Reading mutations in a minibinder against the chaperone Skp

The target is Skp (OmpH) from Sutterellaceae, a chaperone for outer membrane proteins. The site is a long helical surface where hydrophobic side chains lie among many charged ones.

Target sequence: MLKKLALASVLSLAMMAQSALADTKIGVVNPDRILRESAAAQSAQVKLEKEFASREKSLSVSAKALKADVEKYQKRASKMSNTERMAEERKLADRERSLQRRERELREDLNRRRNEELQSILMRSNEIIRDIARKGKYDLIVQEAVYVGPNVDITDQVIKALGK

Starting minibinder, 77 residues: MLSANRVISIMKIQVAILIWSRPGGPGARRRLEEAREEAEELREEYADDRRIRADAEDLIRDIDELLDRIDEAEAAA

Predicted complex (target, then binder):
Amino acid sequence: MLKKLALASVLSLAMMAQSALADTKIGVVNPDRILRESAAAQSAQVKLEKEFASREKSLSVSAKALKADVEKYQKRASKMSNTERMAEERKLADRERSLQRRERELREDLNRRRNEELQSILMRSNEIIRDIARKGKYDLIVQEAVYVGPNVDITDQVIKALGK
Amino acid sequence: MLSANRVISIMKIQVAILIWSRPGGPGARRRLEEAREEAEELREEYADDRRIRADAEDLIRDIDELLDRIDEAEAAA
């Protein structure tokens, strides 16, 4: 009887101690910081700048040239015949429509390419986050929290690992 | 008339390419400051055109937000 009571007391104490030591380990990660601060994000930005530089420059030059030609037309329109004004206005309008199409295409292509690079960074980040969680024995990693304490945030670890 | 709007719209694409600018990158800050100066010139040239002035002011606001992010990141480093 005494030995059974002592064993039950030890098991009860062990269960209480195990409950006190069995805290859930939660980490928090900030995806916005990963996408802005990592070397991978800087590399993606450099890649996109290089990819779009020629098209952006061509559009910029064409838009400024059109602006100058519209201003030149406005200064000499009173000296032109009705037929000459109609022809010049049609030509300038055609150039504006062409620029509008080219701008829309560039914007759509940029948005698509940007989203592709963001997804690539997030995929790589998820692999790193899972490795950190396994090694650190995290039970849960969340991306949004009302409050984040200093000891649960793993964002800097992820950013550093993306730089390798 | 519409040509100034086109220039501003294309400058917004230039800024969007820099949306991931890493703080402390001297090329990114310089490009944003050059775009800001050009937008300021358009705002003043077309001060009497409410739509063009508003578009230029919106672009300047977007650039200033990006410059602030660069400043914050440099201060944290």
């Amino acid at each position: 009887m005494l030995k059974k009571l002592a064993l039950a007391s030890v098991l009860s104490l062990a269960m209480m101690a195990q409950s006190a030591l069995a805290d859930t380990k939660i980490g928090v990660v900030n995806p916005d910081r990963i996408l802005r601060e990592s070397a991978a994000a800087q590399s993606a930005q450099v890649k996109l700048e290089k990819e779009f530089a020629s098209r952006e420059k061509s559009l910029s030059v064409s838009a400024k040239a059109l602006k100058a030609d519209v201003e030149k037309y406005q200064k000499r329109a009173s000296k032109m015949s009705n037929t000459e004004r109609m022809a010049e206005e049609r030509k300038l309008a055609d150039r504006e429509r062409s620029l509008q199409r080219r701008e829309r295409e560039l914007r759509e292509d940029l948005n698509r390419r940007r989203n592709e690079e963001l997804q690539s960074i997030l995929m790589r980040s998820n692999e790193i986050i899972r490795d950190i969680a396994r090694k650190g024995k995290y039970d849960l990693i969340v991306q949004e929290a009302v409050y984040v304490g200093p000891n649960v945030d793993i964002t800097d670890q992820v950013i550093k690992a993306l730089g390798k | 008339m519409l040509s100034a709007n086109r220039v501003i719209s294309i400058m917004k694409i230039q800024v969007a390419i820099l949306i991931w600018s890493r703080p402390g990158g001297p090329g990114a800050r310089r490009r944003l400051e050059e775009a800001r100066e050009e937008a300021e010139e358009l705002r003043e040239e077309y001060a009497d055109d409410r739509r063009i002035r508003a578009d230029a002011e919106d672009l300047i606001r977007d650039i200033d937000e990006l410059l602030d992010r660069i400043d914050e990141a440099e201060a944290a480093a």

None of these binders has been made or tested, so all structures and outcomes are computed rather than measured.

The binder's first helix lays Val7, Ile10, Ile13 and Ile17 along the site, and Trp20 reaches the target from the following loop. Its second helix adds salt bridges and a contact between Leu42 and the target's Lys67. Every mutation is in the binder, and each mutant is compared with the parent sequence, meaning the best design so far.

Q: Is phenylalanine in place of Ser21 bad news for binding?

A: No, good news: predicted binding rises. Serine at this loop position offers only a backbone hydrogen bond to the target's Gln45. Phenylalanine keeps that bond and settles against the target's Ala44, Leu48, Arg114, Glu117 and Leu118, taking over some contacts from binder Trp20. Covering this partly hydrophobic patch probably explains the gain. This mutant becomes the parent sequence.

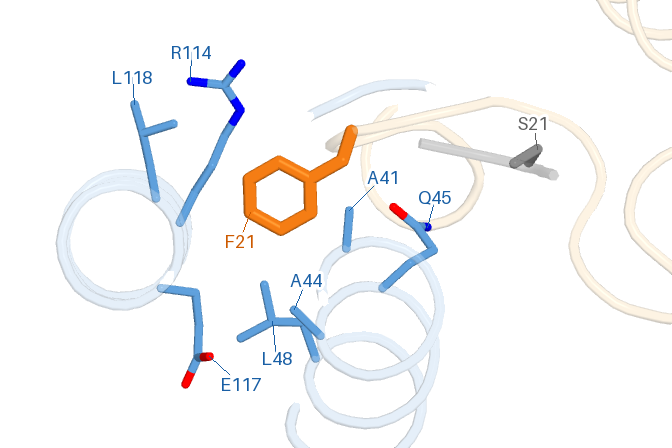
Phenylalanine (orange) in place of Ser21 (gray), with target residues including Ala44, Leu48, Arg114 and Leu118 in blue. Each close-up shows one of several predicted models, with close polar atoms joined by dashes; only those that persist from model to model count as bonds in the text.

Q: What is the expected outcome of tyrosine in place of Leu18?

A: Binding is likely impaired. In the parent sequence, this first-helix leucine makes a backbone hydrogen bond to the target's Gln45. Tyrosine finds no lasting contact and the binder sits differently, perhaps because the larger ring does not fit the original arrangement. Leucine stays.

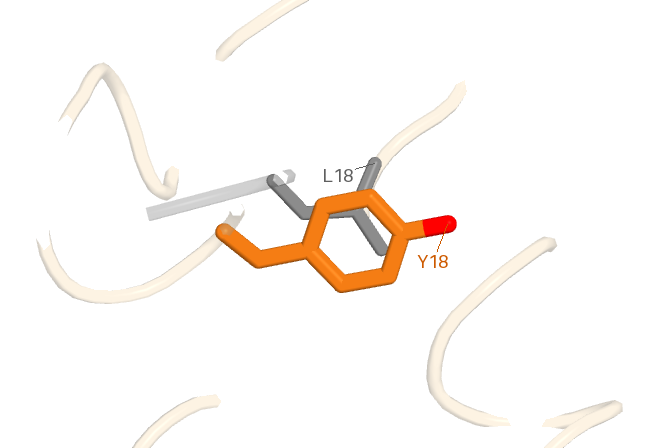
Tyrosine in place of Leu18, with the binders overlaid and no target residue near enough to draw.

Q: Does the mutant with methionine in place of Ile17 retain less affinity?

A: No, it is predicted to retain about the same. From the first helix, isoleucine touches the target's Glu49, Glu56 and Leu110, while methionine touches Phe52 and Glu56. One hydrophobic side chain seems able to stand in for the other. The parent sequence keeps isoleucine.

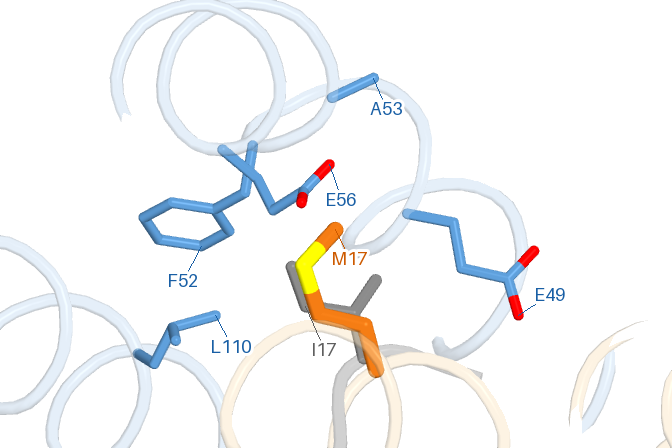
Methionine in place of Ile17, with target Glu49, Phe52, Glu56 and Leu110.

Q: Would tyrosine in place of Met1 hurt how the binder sticks?

A: Yes, it is predicted to hurt. Methionine at the start of the chain rests against the target's Gln74, whereas tyrosine has no stable partner. That loss may outweigh the added packing between binder Arg6 and target Glu96. The mutation is dropped.

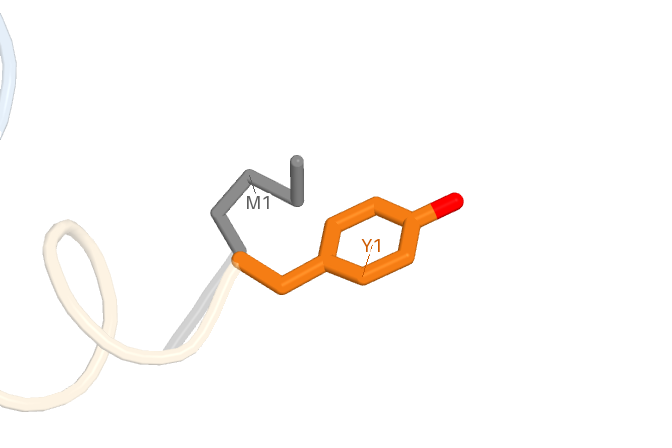
Tyrosine in place of Met1, with the binders overlaid and no target residue near enough to draw.

Q: Does glycine in place of Arg6 reduce affinity?

A: Yes, it reduces the computed affinity. This first-helix arginine forms salt bridges with the target's Glu96 and Glu103 and lies against Leu99 and Gln100. Glycine gives all this up, and binder Ser9 also loses its hydrogen bonds to target Glu103 and Arg107. Lost charge pairing is a likely cause, and glycine may also loosen the helix. Arginine stays.

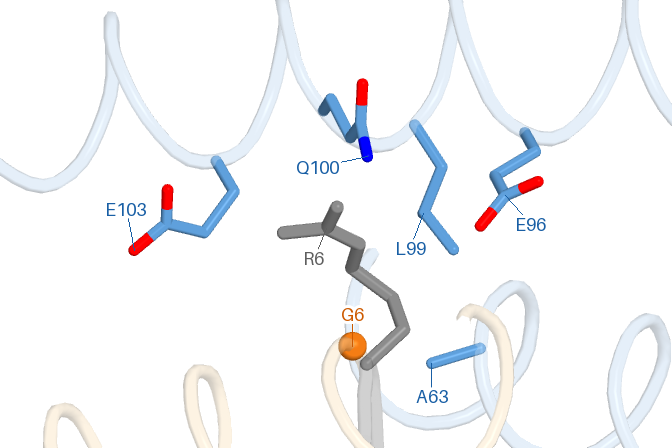
Glycine in place of Arg6, with target Glu96, Leu99, Gln100 and Glu103.

Q: Does leucine in place of Phe21 weaken the interaction?

A: No, its modelled strength is essentially unaffected. The binder shifts, however. Leucine keeps the backbone hydrogen bond to the target's Gln45 but leaves the patch around Leu48 and Leu118 for Glu49, Phe52, Glu56 and Leu110. Alternative hydrophobic packing apparently compensates. Phenylalanine is retained.

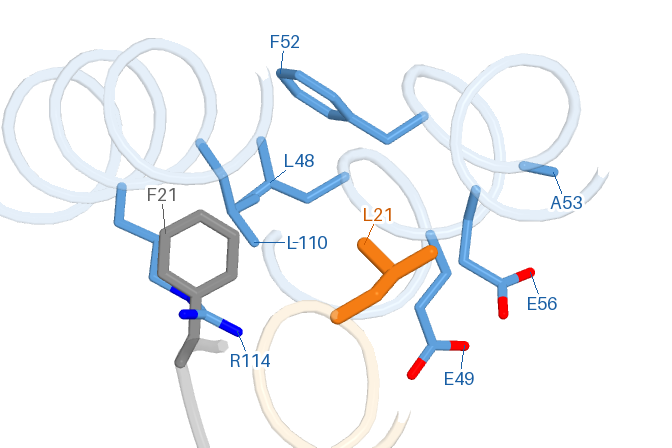
Leucine in place of Phe21, overlaid beside target Glu49, Phe52, Glu56 and Leu110.

Q: Is histidine in place of Phe21 bad news for binding?

A: Yes, predicted binding suffers. Histidine trades phenylalanine's contacts for the target's Leu35 alone, and binder Trp20 loses touch with target Leu110. Since leucine is tolerated while serine and histidine fare worse, hydrophobic character seems to matter more here than a ring. The parent sequence is unchanged.

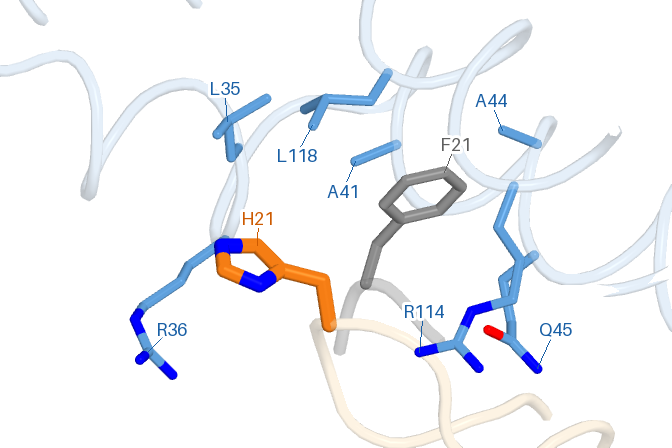
Histidine in place of Phe21, with target Leu35, Ala44, Gln45, Arg114 and Leu118.

Q: What should we expect from aspartate in place of Leu42?

A: Binding is predicted to be severely impaired. Leucine in the second helix leans on the target's Lys67. Aspartate might seem a natural partner for lysine, but this mutant cannot be placed reliably on the target, so its contacts are unknown. A short, charged side chain may spoil packing against lysine's hydrocarbon stem or unsettle the binder's helix. Leucine stays.

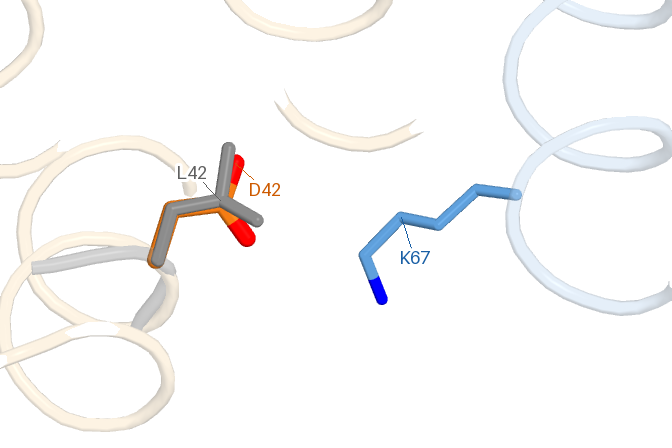
Aspartate in place of Leu42, laid onto the parent complex beside target Lys67.

Q: Does the mutant with glutamine in place of Leu42 retain less affinity?

A: Yes, it is expected to retain less. Glutamine only grazes the target's Lys67, suggesting that even an uncharged polar side chain is a poor substitute for leucine's greasy surface. The mutation is not kept.

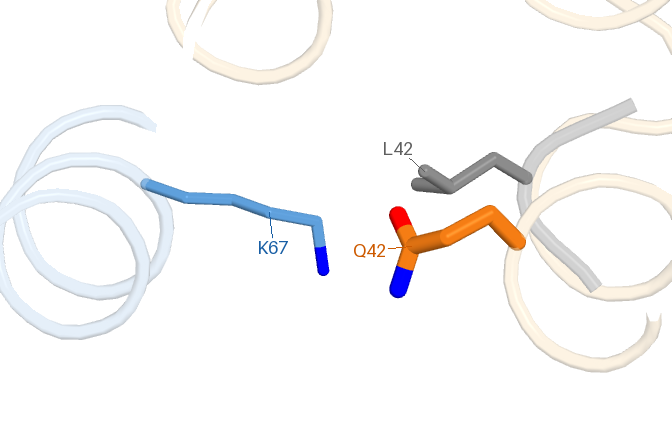
Glutamine in place of Leu42, with target Lys67.

Q: Would valine in place of Leu42 hurt the binder's grip?

A: Yes, the prediction is that it hurts. Valine is hydrophobic but shorter, and it fails to hold the contact with the target's Lys67. Taken together, the mutants here suggest that reach matters as well as nonpolar character. Leucine again stays.

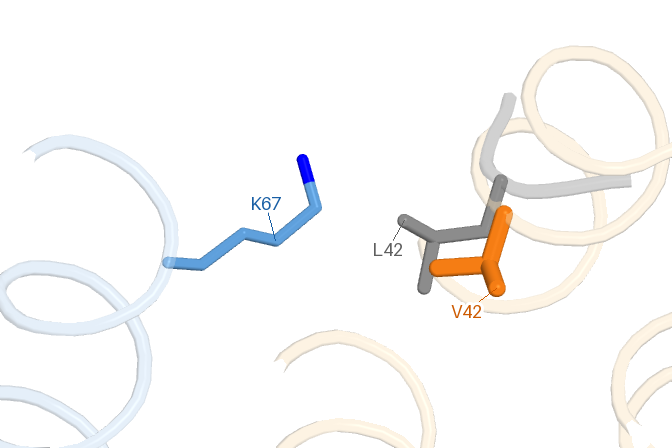
Valine in place of Leu42, with target Lys67.

Q: Does histidine in place of Ile17 reduce affinity?

A: Yes, predicted affinity falls sharply. The binder docks differently, with histidine still against the target's Glu56 but meeting Leu59 and Ser60 instead of Glu49 and Leu110. Given that methionine is tolerated, a polar ring probably suits this hydrophobic position poorly. Isoleucine is retained.

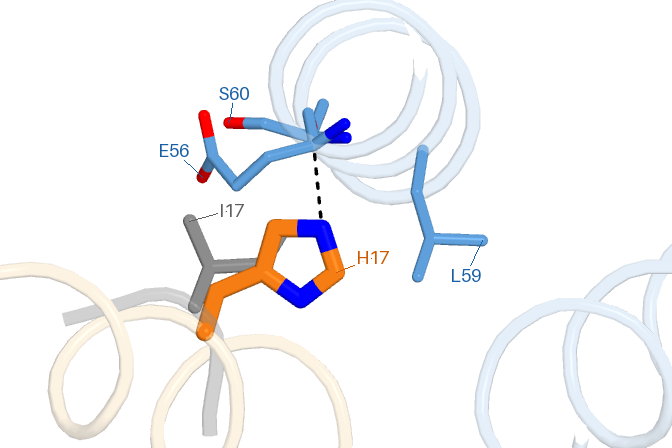
Histidine in place of Ile17, overlaid beside target Glu56, Leu59 and Ser60.

Q: Does tyrosine in place of Ala35 weaken the interaction?

A: No, the modelled interaction tightens. Alanine in the second helix has no persistent target contact, and tyrosine merely brushes the target's Glu56, which hardly explains the gain. Elsewhere, binder Ala16 and Ile19 gain backbone hydrogen bonds to target Arg114. Binder Trp20 exchanges target Leu110 for Glu117, while binder Phe21 lets go of Arg114 and Glu117. The benefit may therefore be indirect. This mutant, which also carries Phe21, becomes the parent sequence.

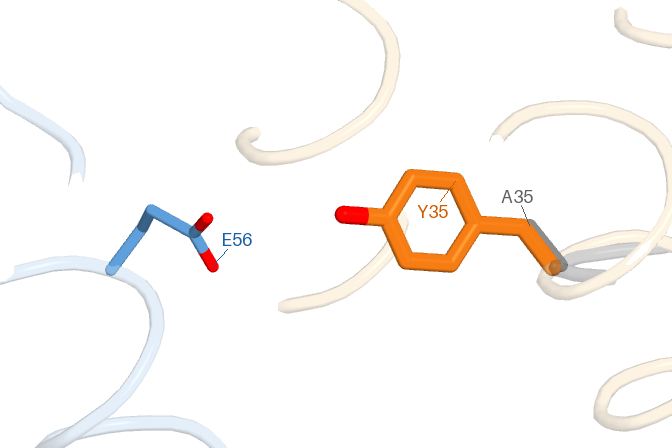
Tyrosine in place of Ala35, with target Glu56.

Q: Is glutamate in place of Trp20 bad news for binding?

A: Yes, binding is predicted to suffer. The loop tryptophan spreads across the target's Gln45, Leu48, Arg114 and Glu117. Glutamate instead touches Arg107 and Leu110 and makes a salt bridge and a backbone hydrogen bond with Arg114. Meanwhile, binder Ala16 and Ile19 lose their bonds to that arginine, and binder Phe21 leaves target Leu35. The new charge pair apparently cannot repay these losses. Tryptophan stays.

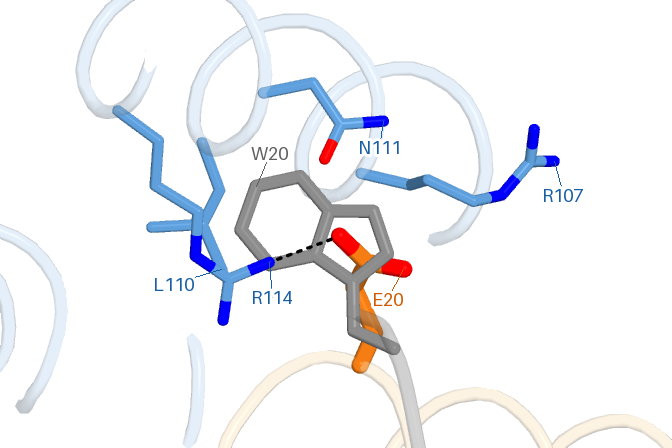
Glutamate in place of Trp20, overlaid beside target Arg107, Leu110, Asn111 and Arg114.

Q: How is phenylalanine in place of Gln14 expected to compare with the parent sequence?

A: Predicted binding is far worse. This first-helix glutamine both presses against the target's Glu56 and hydrogen-bonds to it, while phenylalanine only presses against it. Binder Met1, Ile10 and Ile17 also lose packing. New contacts, including a hydrogen bond from binder Tyr35 to Glu56, do not compensate. Crowding a carboxylate with a nonpolar ring is plausibly costly. Glutamine stays.

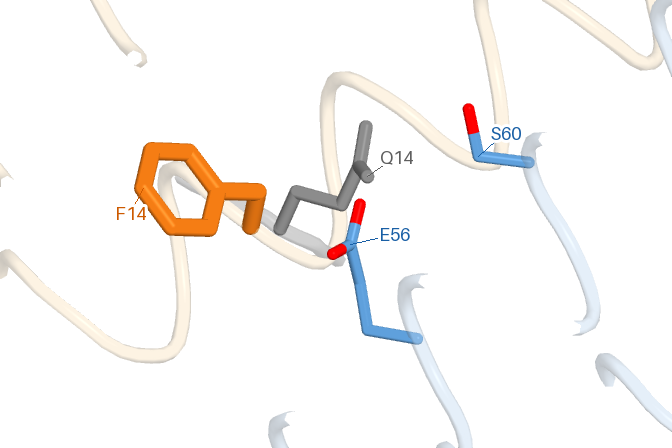
Phenylalanine in place of Gln14, with target Glu56 and Ser60.

Q: Does the mutant with alanine in place of Asn5 retain less affinity?

A: No, its computed affinity is about the same. Neither residue engages the target steadily from this first-helix position, which probably explains the tolerance. A hydrogen bond appears between binder Arg22 and target Gln42 without evident benefit. The mutation is not carried forward.

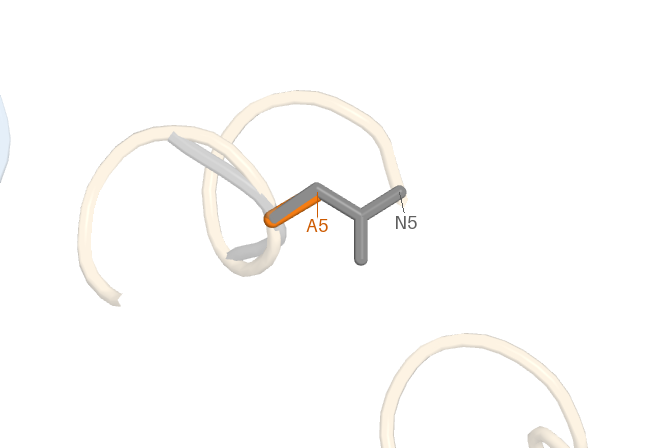
Alanine in place of Asn5, with no target residue near enough to draw.

Q: Would asparagine in place of Met1 hurt how the binder sticks?

A: No, it is expected to have no real effect. Methionine now lies against the target's Val70 and Gln74, which asparagine only skims, and binder Arg22 gains a hydrogen bond to target Gln42. Light contact may suffice here, where tyrosine keeps none. Methionine stays.

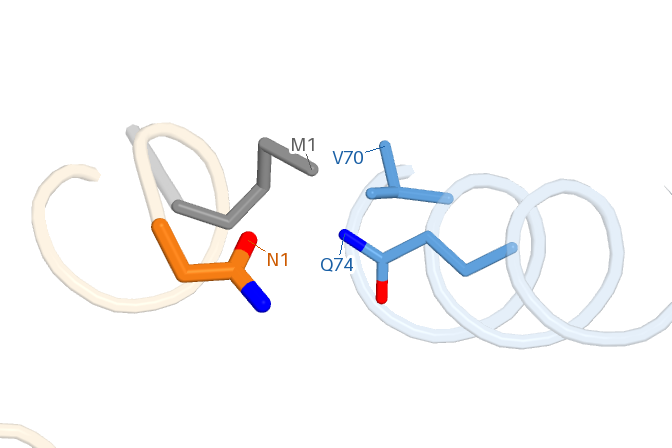
Asparagine in place of Met1, with target Val70 and Gln74.

The best design overall carries phenylalanine in place of Ser21 and tyrosine in place of Ala35. Its predicted binding is far better than that of the starting design, and its interface is modelled with confidence.

Final sequence: MLSANRVISIMKIQVAILIWFRPGGPGARRRLEEYREEAEELREEYADDRRIRADAEDLIRDIDELLDRIDEAEAAA

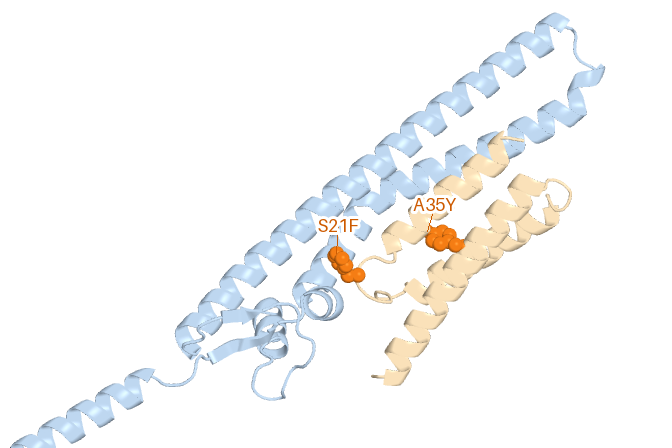
The final complex, with the target pale blue, the binder pale orange, and binder Phe21 and Tyr35 as orange spheres.

Along the binder's first helix, the predictions favor arginine at position 6 facing the target's Glu96 and Glu103, a hydrogen-bonding glutamine at 14 beside target Glu56, and hydrophobic isoleucine or methionine at 17. In the loop, they favor tryptophan at 20 and a sizeable hydrophobic residue, phenylalanine or leucine, at 21. On the second helix, they favor leucine at 42 against target Lys67 and tyrosine at 35, whose contribution may be indirect. Position 5 accepts alanine, and position 1 accepts asparagine.

The predictions argue most strongly against phenylalanine at binder position 14, histidine at 17 and aspartate at 42. They also disfavor tyrosine at 1 or 18, glycine at 6, glutamate at 20, serine or histidine at 21, and glutamine or valine at 42. Although this site is rich in charge, the favored designs keep their hydrophobic packing, even where a nearby target lysine or arginine seems to invite an acidic partner.